Reading a nanobody's grip on an acetyltransferase, one mutation at a time

A single lysine, exposed in a loop, sits at the heart of the surface studied here, and much of the binder gathers around it. The target is an acetyltransferase from Bacillales, one of a broad class of enzymes that move acetyl groups onto other molecules. The binder is a nanobody. Every structure and every outcome below comes from computation; nothing has been measured in a laboratory. Residues are numbered in order along each chain as shown.

Target sequence: MSVIEKEFNVRDLRYIIRSANEKDAQSLSEVRVQIDGETENMDREKGEAYIDESGFKQLIKEDIERAHNLFLVCEIKGSIVGFSRCEGKLLKREFHKAEFGVCVLKDYWGYGIGTNLLKETIKWADSTEIKKITLNVLETNEKAIMLYKTMVLKKKEY
Starting nanobody sequence: EVQLVESGGGLVQAGGSLRLSCAASGFDISKNNMYWYRQAPGKEREWVAAITLKGSTNYADSVKGRFTISRDNSKNTVYLQMNSLKPEDTAVYYCNVLIRRKDEPLKDYWGQGTQVTVSS

Backbone model:
Amino acid sequence: MSVIEKEFNVRDLRYIIRSANEKDAQSLSEVRVQIDGETENMDREKGEAYIDESGFKQLIKEDIERAHNLFLVCEIKGSIVGFSRCEGKLLKREFHKAEFGVCVLKDYWGYGIGTNLLKETIKWADSTEIKKITLNVLETNEKAIMLYKTMVLKKKEY
Amino acid sequence: EVQLVESGGGLVQAGGSLRLSCAASGFDISKNNMYWYRQAPGKEREWVAAITLKGSTNYADSVKGRFTISRDNSKNTVYLQMNSLKPEDTAVYYCNVLIRRKDEPLKDYWGQGTQVTVSS
Repeated sequence: MSVIEKEFNVRDLRYIIRSANEKDAQSLSEVRVQIDGETENMDREKGEAYIDESGFKQLIKEDIERAHNLFLVCEIKGSIVGFSRCEGKLLKREFHKAEFGVCVLKDYWGYGIGTNLLKETIKWADSTEIKKITLNVLETNEKAIMLYKTMVLKKKEY
Repeated sequence: EVQLVESGGGLVQAGGSLRLSCAASGFDISKNNMYWYRQAPGKEREWVAAITLKGSTNYADSVKGRFTISRDNSKNTVYLQMNSLKPEDTAVYYCNVLIRRKDEPLKDYWGQGTQVTVSS
């Protein structure tokens, strides 16, 4: 699924949150490698999959096509500095559940990027069958997100 | 102290080429994303190009296929090769970096700019 681009201005840092597209794949692979080098206490185990450019292209294509997936990027000055994925379940009876992961480059912490990636994901999820989002704090370094492993959607309106 | 000094601007006929240089000091360009911006008279400063610390590049739609950003880490210098210039490319061109110094907020640093004028 895709969302409309949104601009933020937090403590005089302007950034854009938007849906990923396939042209972002190379930048995303570079951001992932840089985040790996920044984190001493990573939650990835030995043998956990490295995602290269072609891997990101495939993930982006799949997430655009799936009704319960959303892949967002945070862009500053034409450069990606963070991203998030909301990944829904494959089985219809489980469509009310999703998992959320987020990564933000360390130099860009303290500007609410991870929080705003999550807020935009929740706003989108309100328009879907998703009722519960579990936070994977593995790849974010913002304290508010890293302390939570599960987040329940606050409302479903009809 | 972070300093950026642009050079290589000038007057050129439409269809011509220029190469801008940005000499950086006080930080290592190889560890930072680097940017070019431009400002035409009476307009807001606009983003033109980016190069990441890994060498990936991105461009504004208005310059794609005509402009190329590059760098030479050994000279701590960023370049903008501008080909097939159009009168609408007339602007002051600025080099830029966004850096977080130890225990400080992210801050934009700008050069003084170099004038590019494209005559029809």

The lysine is Lys77 of the target. In the starting model, the binder's Tyr35 and Leu98 lie against it, Tyr37 and Asn96 hydrogen-bond to it, Asp108 forms a salt bridge with it, and Trp47 both packs on it and hydrogen-bonds to its backbone. To one side, the binder's second loop (CDR2) meets a target helix carrying Gln26, Glu30 and Gln34. To the other, Arg100 and Leu106 in the third loop (CDR3) reach the target's Asp107 to Tyr111 stretch. Each candidate below changes the working design, which at first is the starting nanobody.

1. Does the mutation leucine 98 to phenylalanine favour binding or disfavour it? Leu98 sits in the binder's CDR3 and packs on the target's Lys77. Prediction: disfavours it, by a wide margin, so the working design stays as it is. The model no longer settles on a clear placement for the binder, so there are no new contacts to read. Phenylalanine is also greasy, but bulkier, and its size may be the difficulty.

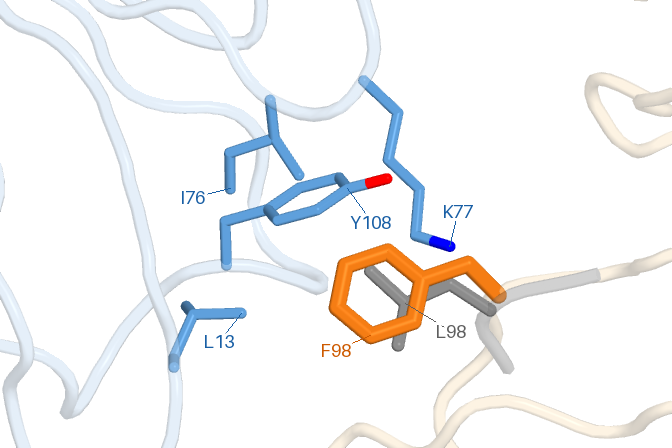
Leucine 98 to phenylalanine, with the old side chain in gray, the new one in orange and the target's Leu13, Ile76, Lys77 and Tyr108 in blue. Only one of the repeated predictions is pictured each time, with dashes for its possible hydrogen bonds; a bond that most other predictions lack is treated as absent in the text.

2. Describe the change in predicted affinity resulting from tyrosine 35 to glutamate. Tyr35, in the binder's first loop (CDR1), lays its ring against the target's Lys77. Prediction: affinity falls sharply, and the working design is unchanged. Again no dependable pose emerges. A negative charge beside a lysine sounds attractive, but glutamate gives up the aromatic surface, which is probably what matters here.

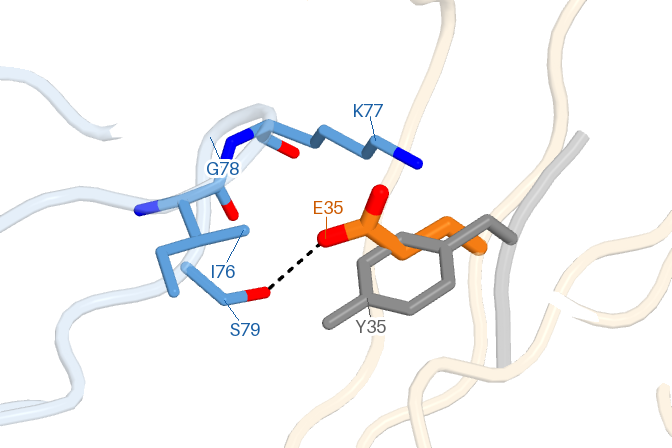
Tyrosine 35 to glutamate, shown with the target's Ile76, Lys77, Gly78 and Ser79.

3. Pick the right word for the binding of the lysine 54 to leucine candidate: stronger or weaker? Lys54 is in the binder's CDR2, where it packs along the target's Glu30. Prediction: stronger, and the mutation is carried forward. Leu54 still rests on Glu30 and now also covers the target's Val33. Nearby, the binder's Leu53 comes to lie on Gln34, and Ser56 adds a backbone hydrogen bond to Glu30. The likely reason is that a greasy side chain suits Val33 better than a charged one.

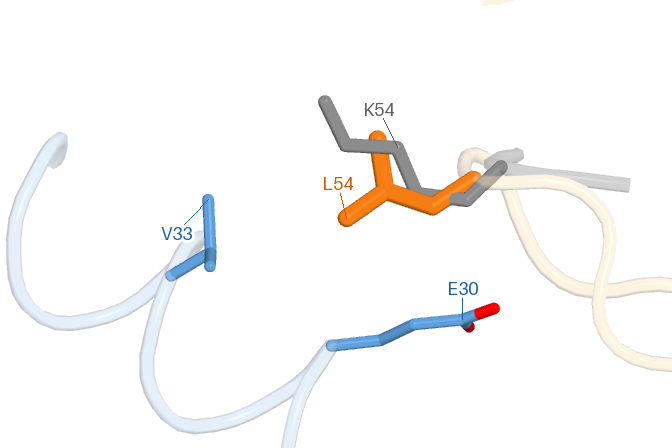
Lysine 54 to leucine, shown with the target's Glu30 and Val33.

4. Would asparagine 96 to arginine, made together with leucine 98 to asparagine, help or hurt the interaction with the target? Both residues are in the binder's CDR3 and both meet Lys77: Asn96 by a hydrogen bond, Leu98 by packing. Prediction: hurt, and badly; neither mutation is kept. The modelled pose is lost. Arginine would bring a second positive charge towards Lys77, which may repel it, but the pair was tried together, so the damage cannot be assigned to either change.

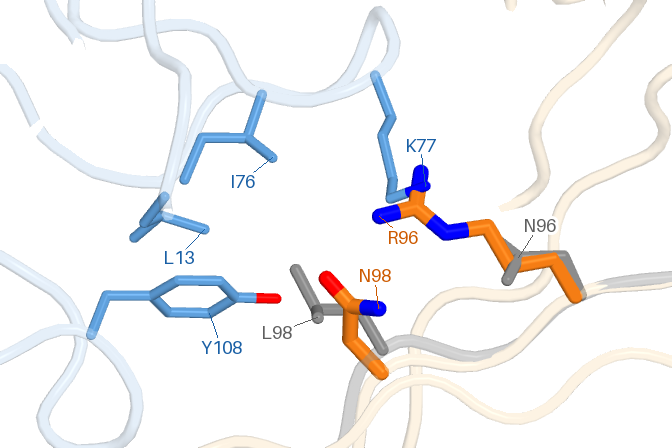
Asparagine 96 to arginine and leucine 98 to asparagine, laid onto the earlier design's pose, with the target's Leu13, Ile76, Lys77 and Tyr108.

5. Where does the serine 56 to histidine candidate stand relative to the working design in binding the target? Ser56, in the binder's CDR2, hydrogen-bonds to the target's Glu30 through both its side chain and its backbone. Prediction: behind it, so serine stays. His56 packs on Gln26 and Glu30 and hydrogen-bonds to Ser27, but both hydrogen bonds to Glu30 are gone. The larger ring probably cannot replace what the small serine does there.

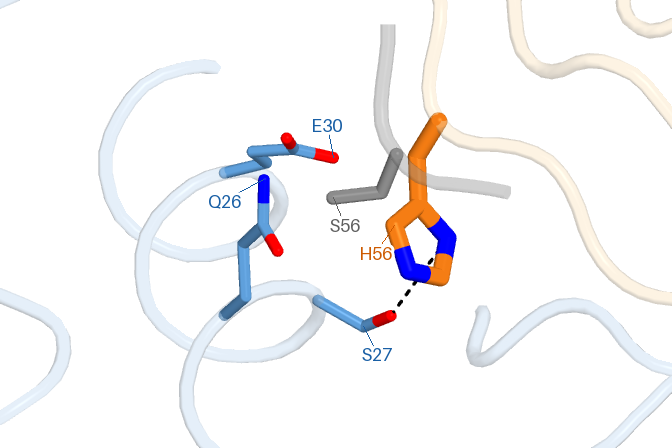
Serine 56 to histidine, shown with the target's Gln26, Ser27 and Glu30.

6. Does leucine 98 to aspartate favour binding or disfavour it? The position is the one from the first candidate, with Leu98 packed on the target's Lys77. Prediction: disfavours it strongly, and leucine remains. No trustworthy placement is found. Aspartate could in principle pair with a lysine, but it is small and charged, and losing leucine's greasy surface is the likelier cost.

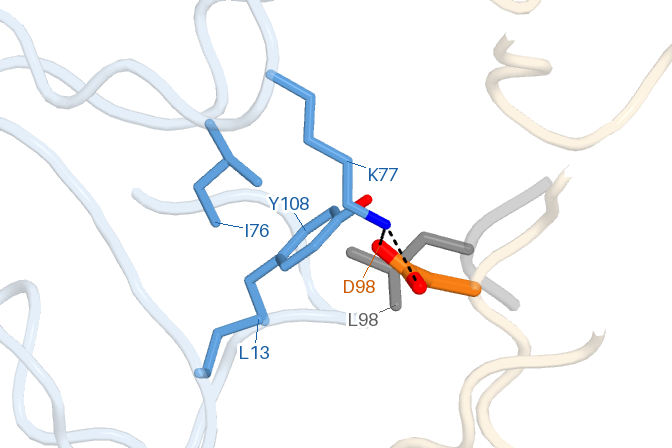
Leucine 98 to aspartate, shown with the target's Leu13, Ile76, Lys77 and Tyr108.

7. Describe the change in predicted affinity resulting from serine 56 to arginine. Ser56 still makes its two hydrogen bonds to the target's Glu30, an acidic residue. Prediction: affinity falls, and the mutation is dropped. Arg56 does form a salt bridge with Glu30 and packs on Gln26, and Tyr35 gains a hydrogen bond to Ser79. Yet Trp47 loses its contacts with Lys77, and Tyr37 swaps its hydrogen bond there for packing. The bulky arginine may gain its salt bridge at the expense of the grip on Lys77.

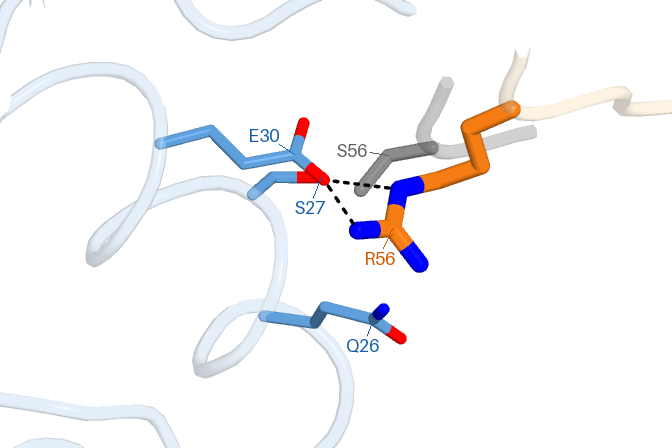
Serine 56 to arginine, shown with the target's Gln26, Ser27 and Glu30.

8. Is the leucine 53 to valine candidate's binding stronger or weaker? Leu53, in the binder's CDR2, packs on the target's Gln34. Prediction: stronger, and valine joins leucine 54 in the working design. Val53 keeps the same contact with Gln34. Elsewhere, the binder's Asn33 and Tyr35 each gain a hydrogen bond to Ser79, and Ser56 now touches Ser27. Valine's slightly smaller greasy side chain may simply fit better here.

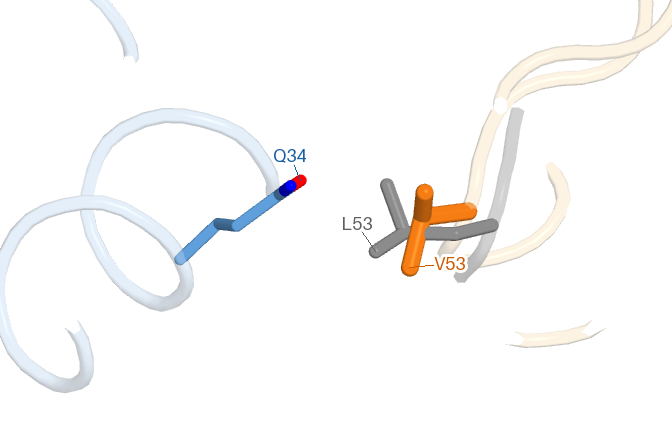
Leucine 53 to valine, shown with the target's Gln34.

9. Would asparagine 58 to tyrosine, combined with arginine 100 to lysine, help or hurt? Asn58, in CDR2, hydrogen-bonds to the backbone of the target's Gly78. Arg100, in CDR3, packs on Asp107 and hydrogen-bonds to the backbone of Asp107 and Trp109. Prediction: hurt, severely, so both original residues stay. The pose falls apart in the model. Lysine keeps the positive charge but has fewer hydrogen-bonding groups than arginine, which may contribute; the bulkier tyrosine is equally suspect, and nothing here separates them.

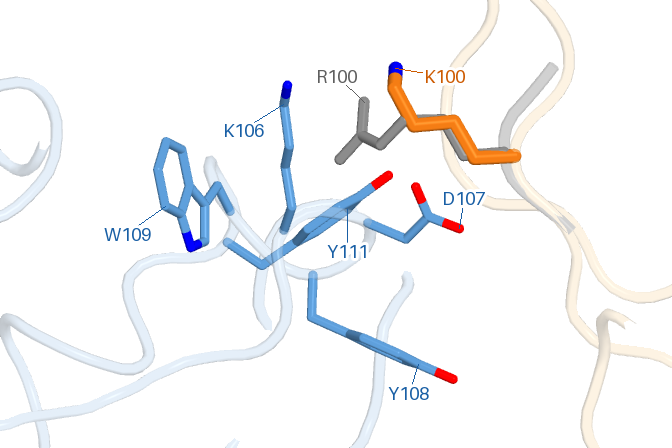
Arginine 100 to lysine, one of this candidate's two mutations, shown with the target's Lys106, Asp107, Tyr108, Trp109 and Tyr111.

10. With asparagine 32 to tyrosine and threonine 52 to alanine made together, where does the candidate stand relative to the working design? Asn32, in CDR1, has no lasting contact with the target, while Thr52, in CDR2, hydrogen-bonds to Glu30. Prediction: ahead of it, and both mutations are carried forward. The contacts do not explain why. Tyr32 only grazes Asp107, Ala52 has little hold on Glu30, and the hydrogen bonds from Asn33 and Tyr35 to Ser79 disappear. Nor can the gain be credited to one mutation over the other.

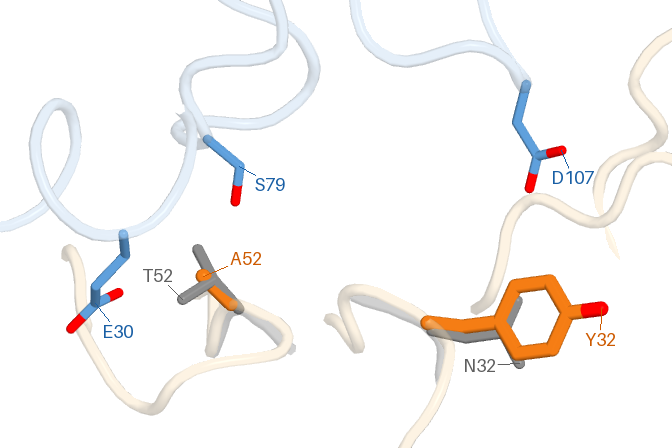
Asparagine 32 to tyrosine and threonine 52 to alanine, shown with the target's Glu30, Ser79 and Asp107.

11. Does valine 53 to glycine favour binding or disfavour it? Val53 packs on the target's Gln34. Prediction: disfavours it, and valine stays. Gly53 makes no steady contact with the target, although the binder's Asn33 now packs on Ser79. Glycine has no side chain to cover Gln34, which is the probable loss.

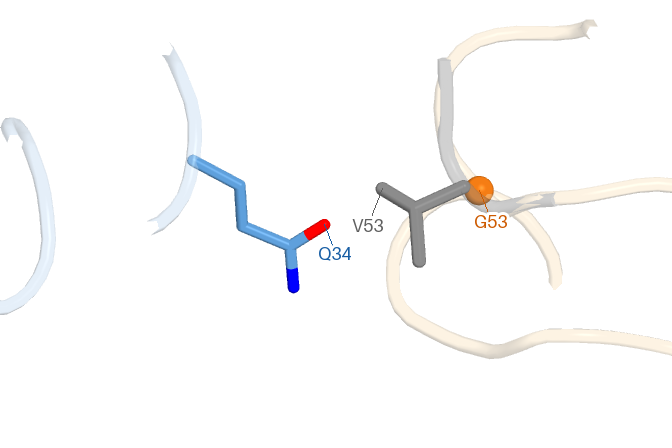
Valine 53 to glycine, shown with the target's Gln34.

12. Describe the change in predicted affinity when leucine 98 to phenylalanine is tried again, now in the improved working design. Leu98 still packs on the target's Lys77. Prediction: affinity falls, though less drastically than in the starting background, and leucine is kept. This time the pose holds, and Phe98 touches Leu13, Ile76, Lys77 and Tyr108. More contacts do not bring a better result; the larger ring may be crowded.

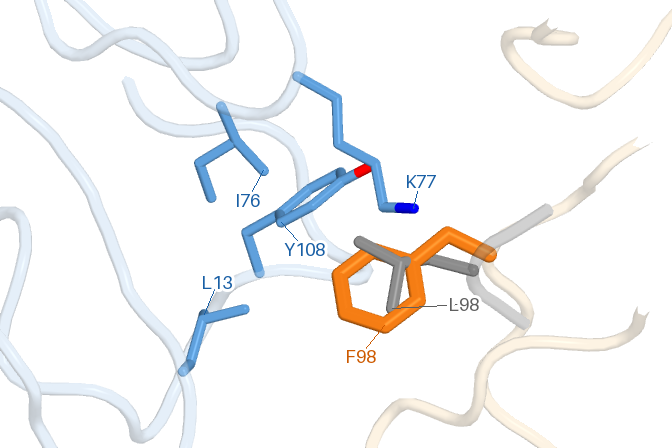
Leucine 98 to phenylalanine in the later working design, shown with the target's Leu13, Ile76, Lys77 and Tyr108.

13. Stronger or weaker: which word fits the valine 53 to tyrosine candidate? Val53 rests on the target's Gln34. Prediction: weaker, so valine remains. Tyr53 still packs on Gln34, and the listed contacts do not show what goes wrong. A large, partly polar ring may be more than this spot needs.

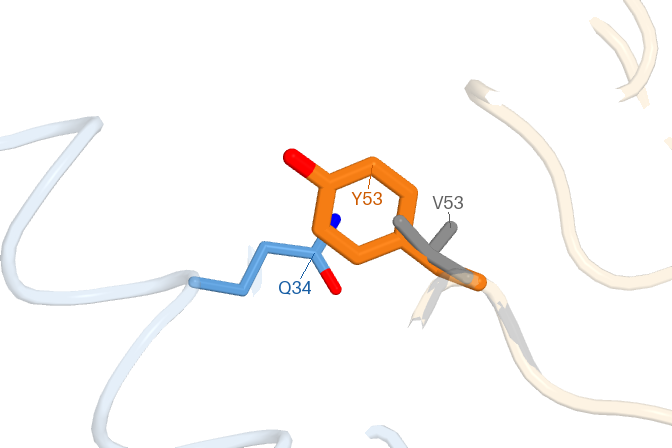
Valine 53 to tyrosine, shown with the target's Gln34.

14. Would arginine 100 to tyrosine, together with tyrosine 32 back to asparagine, help or hurt the interaction? Arg100 packs on the target's Asp107 and hydrogen-bonds to the backbone of Asp107 and Trp109; Tyr32 makes only marginal contact with Asp107. Prediction: hurt, by a large margin, and neither is adopted. Tyr100 still packs on Asp107 but loses the backbone hydrogen bonds, and Asn32 touches nothing steadily. The lost hydrogen bonds are a plausible cause, though the two mutations are not separated.

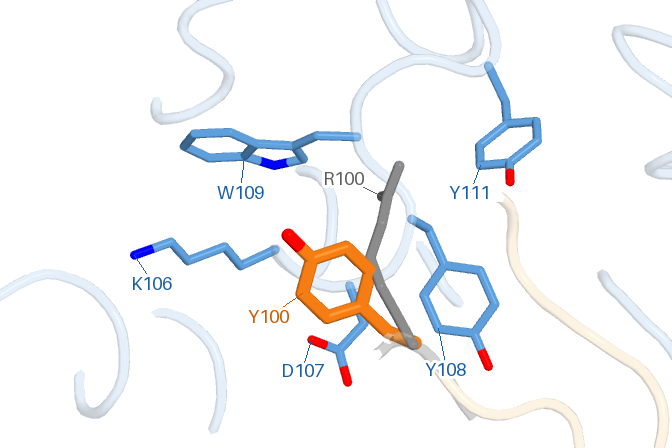
Arginine 100 to tyrosine, one of this candidate's two mutations, shown with the target's Lys106, Asp107, Tyr108, Trp109 and Tyr111.

15. Where does serine 56 to aspartate stand relative to the working design? Ser56 now packs on the target's Gln26 and hydrogen-bonds to Ser27 and Glu30, with a further backbone hydrogen bond to Glu30. Prediction: behind it, and serine is retained. Asp56 keeps the backbone hydrogen bond and holds on to Ser27, but its negative charge lies close to that of Glu30. Repulsion between the two is the likely penalty.

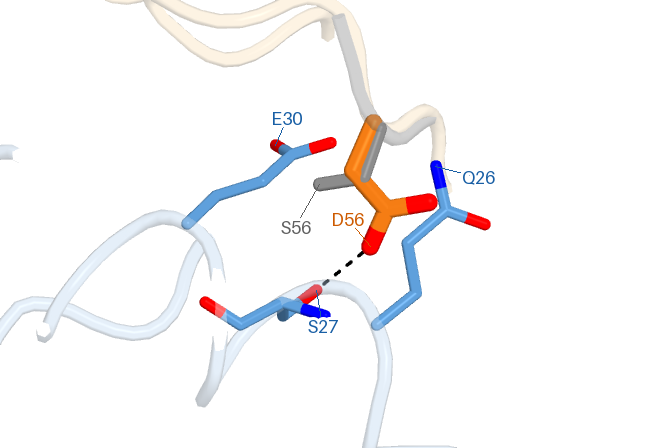
Serine 56 to aspartate, shown with the target's Gln26, Ser27 and Glu30.

The best design overall is therefore the working design reached with candidate 10. It carries tyrosine 32, alanine 52, valine 53 and leucine 54, and its predicted binding is far stronger than the starting nanobody's.

Final nanobody sequence: EVQLVESGGGLVQAGGSLRLSCAASGFDISKYNMYWYRQAPGKEREWVAAIAVLGSTNYADSVKGRFTISRDNSKNTVYLQMNSLKPEDTAVYYCNVLIRRKDEPLKDYWGQGTQVTVSS

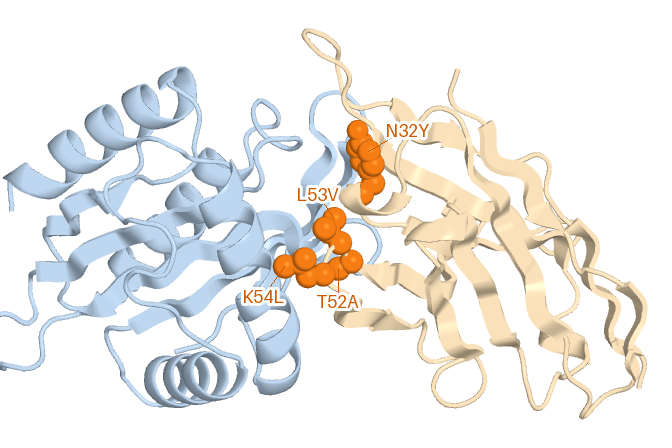
The whole final complex, with the target in pale blue, the binder in pale orange and the side chains that differ from the start as orange spheres.

What does this target want from a binder? The predictions favor a snug setting for Lys77: an aromatic side chain at binder position 35 and a leucine at 98, where phenylalanine and aspartate both fare worse. Asp108 already supplies the opposite charge. Tyr37, Trp47 and Leu106 also make contacts, but were never varied. Against the helix, the predictions favor a greasy leucine at 54, over Glu30 and Val33, and a modest greasy valine at 53, over Gln34. Position 56 calls for a small, uncharged hydrogen-bonder: histidine, arginine and aspartate all lose ground, even when they make new contacts. Arginine at 100 looks worth keeping for its hold on the Asp107 to Trp109 backbone, as do asparagines at 58 and 96, though these were only changed alongside other residues. Tyrosine 32 and alanine 52 help as a pair, for reasons the contacts leave open. Above all, avoid judging a mutation by its number of contacts or by one attractive charge pair.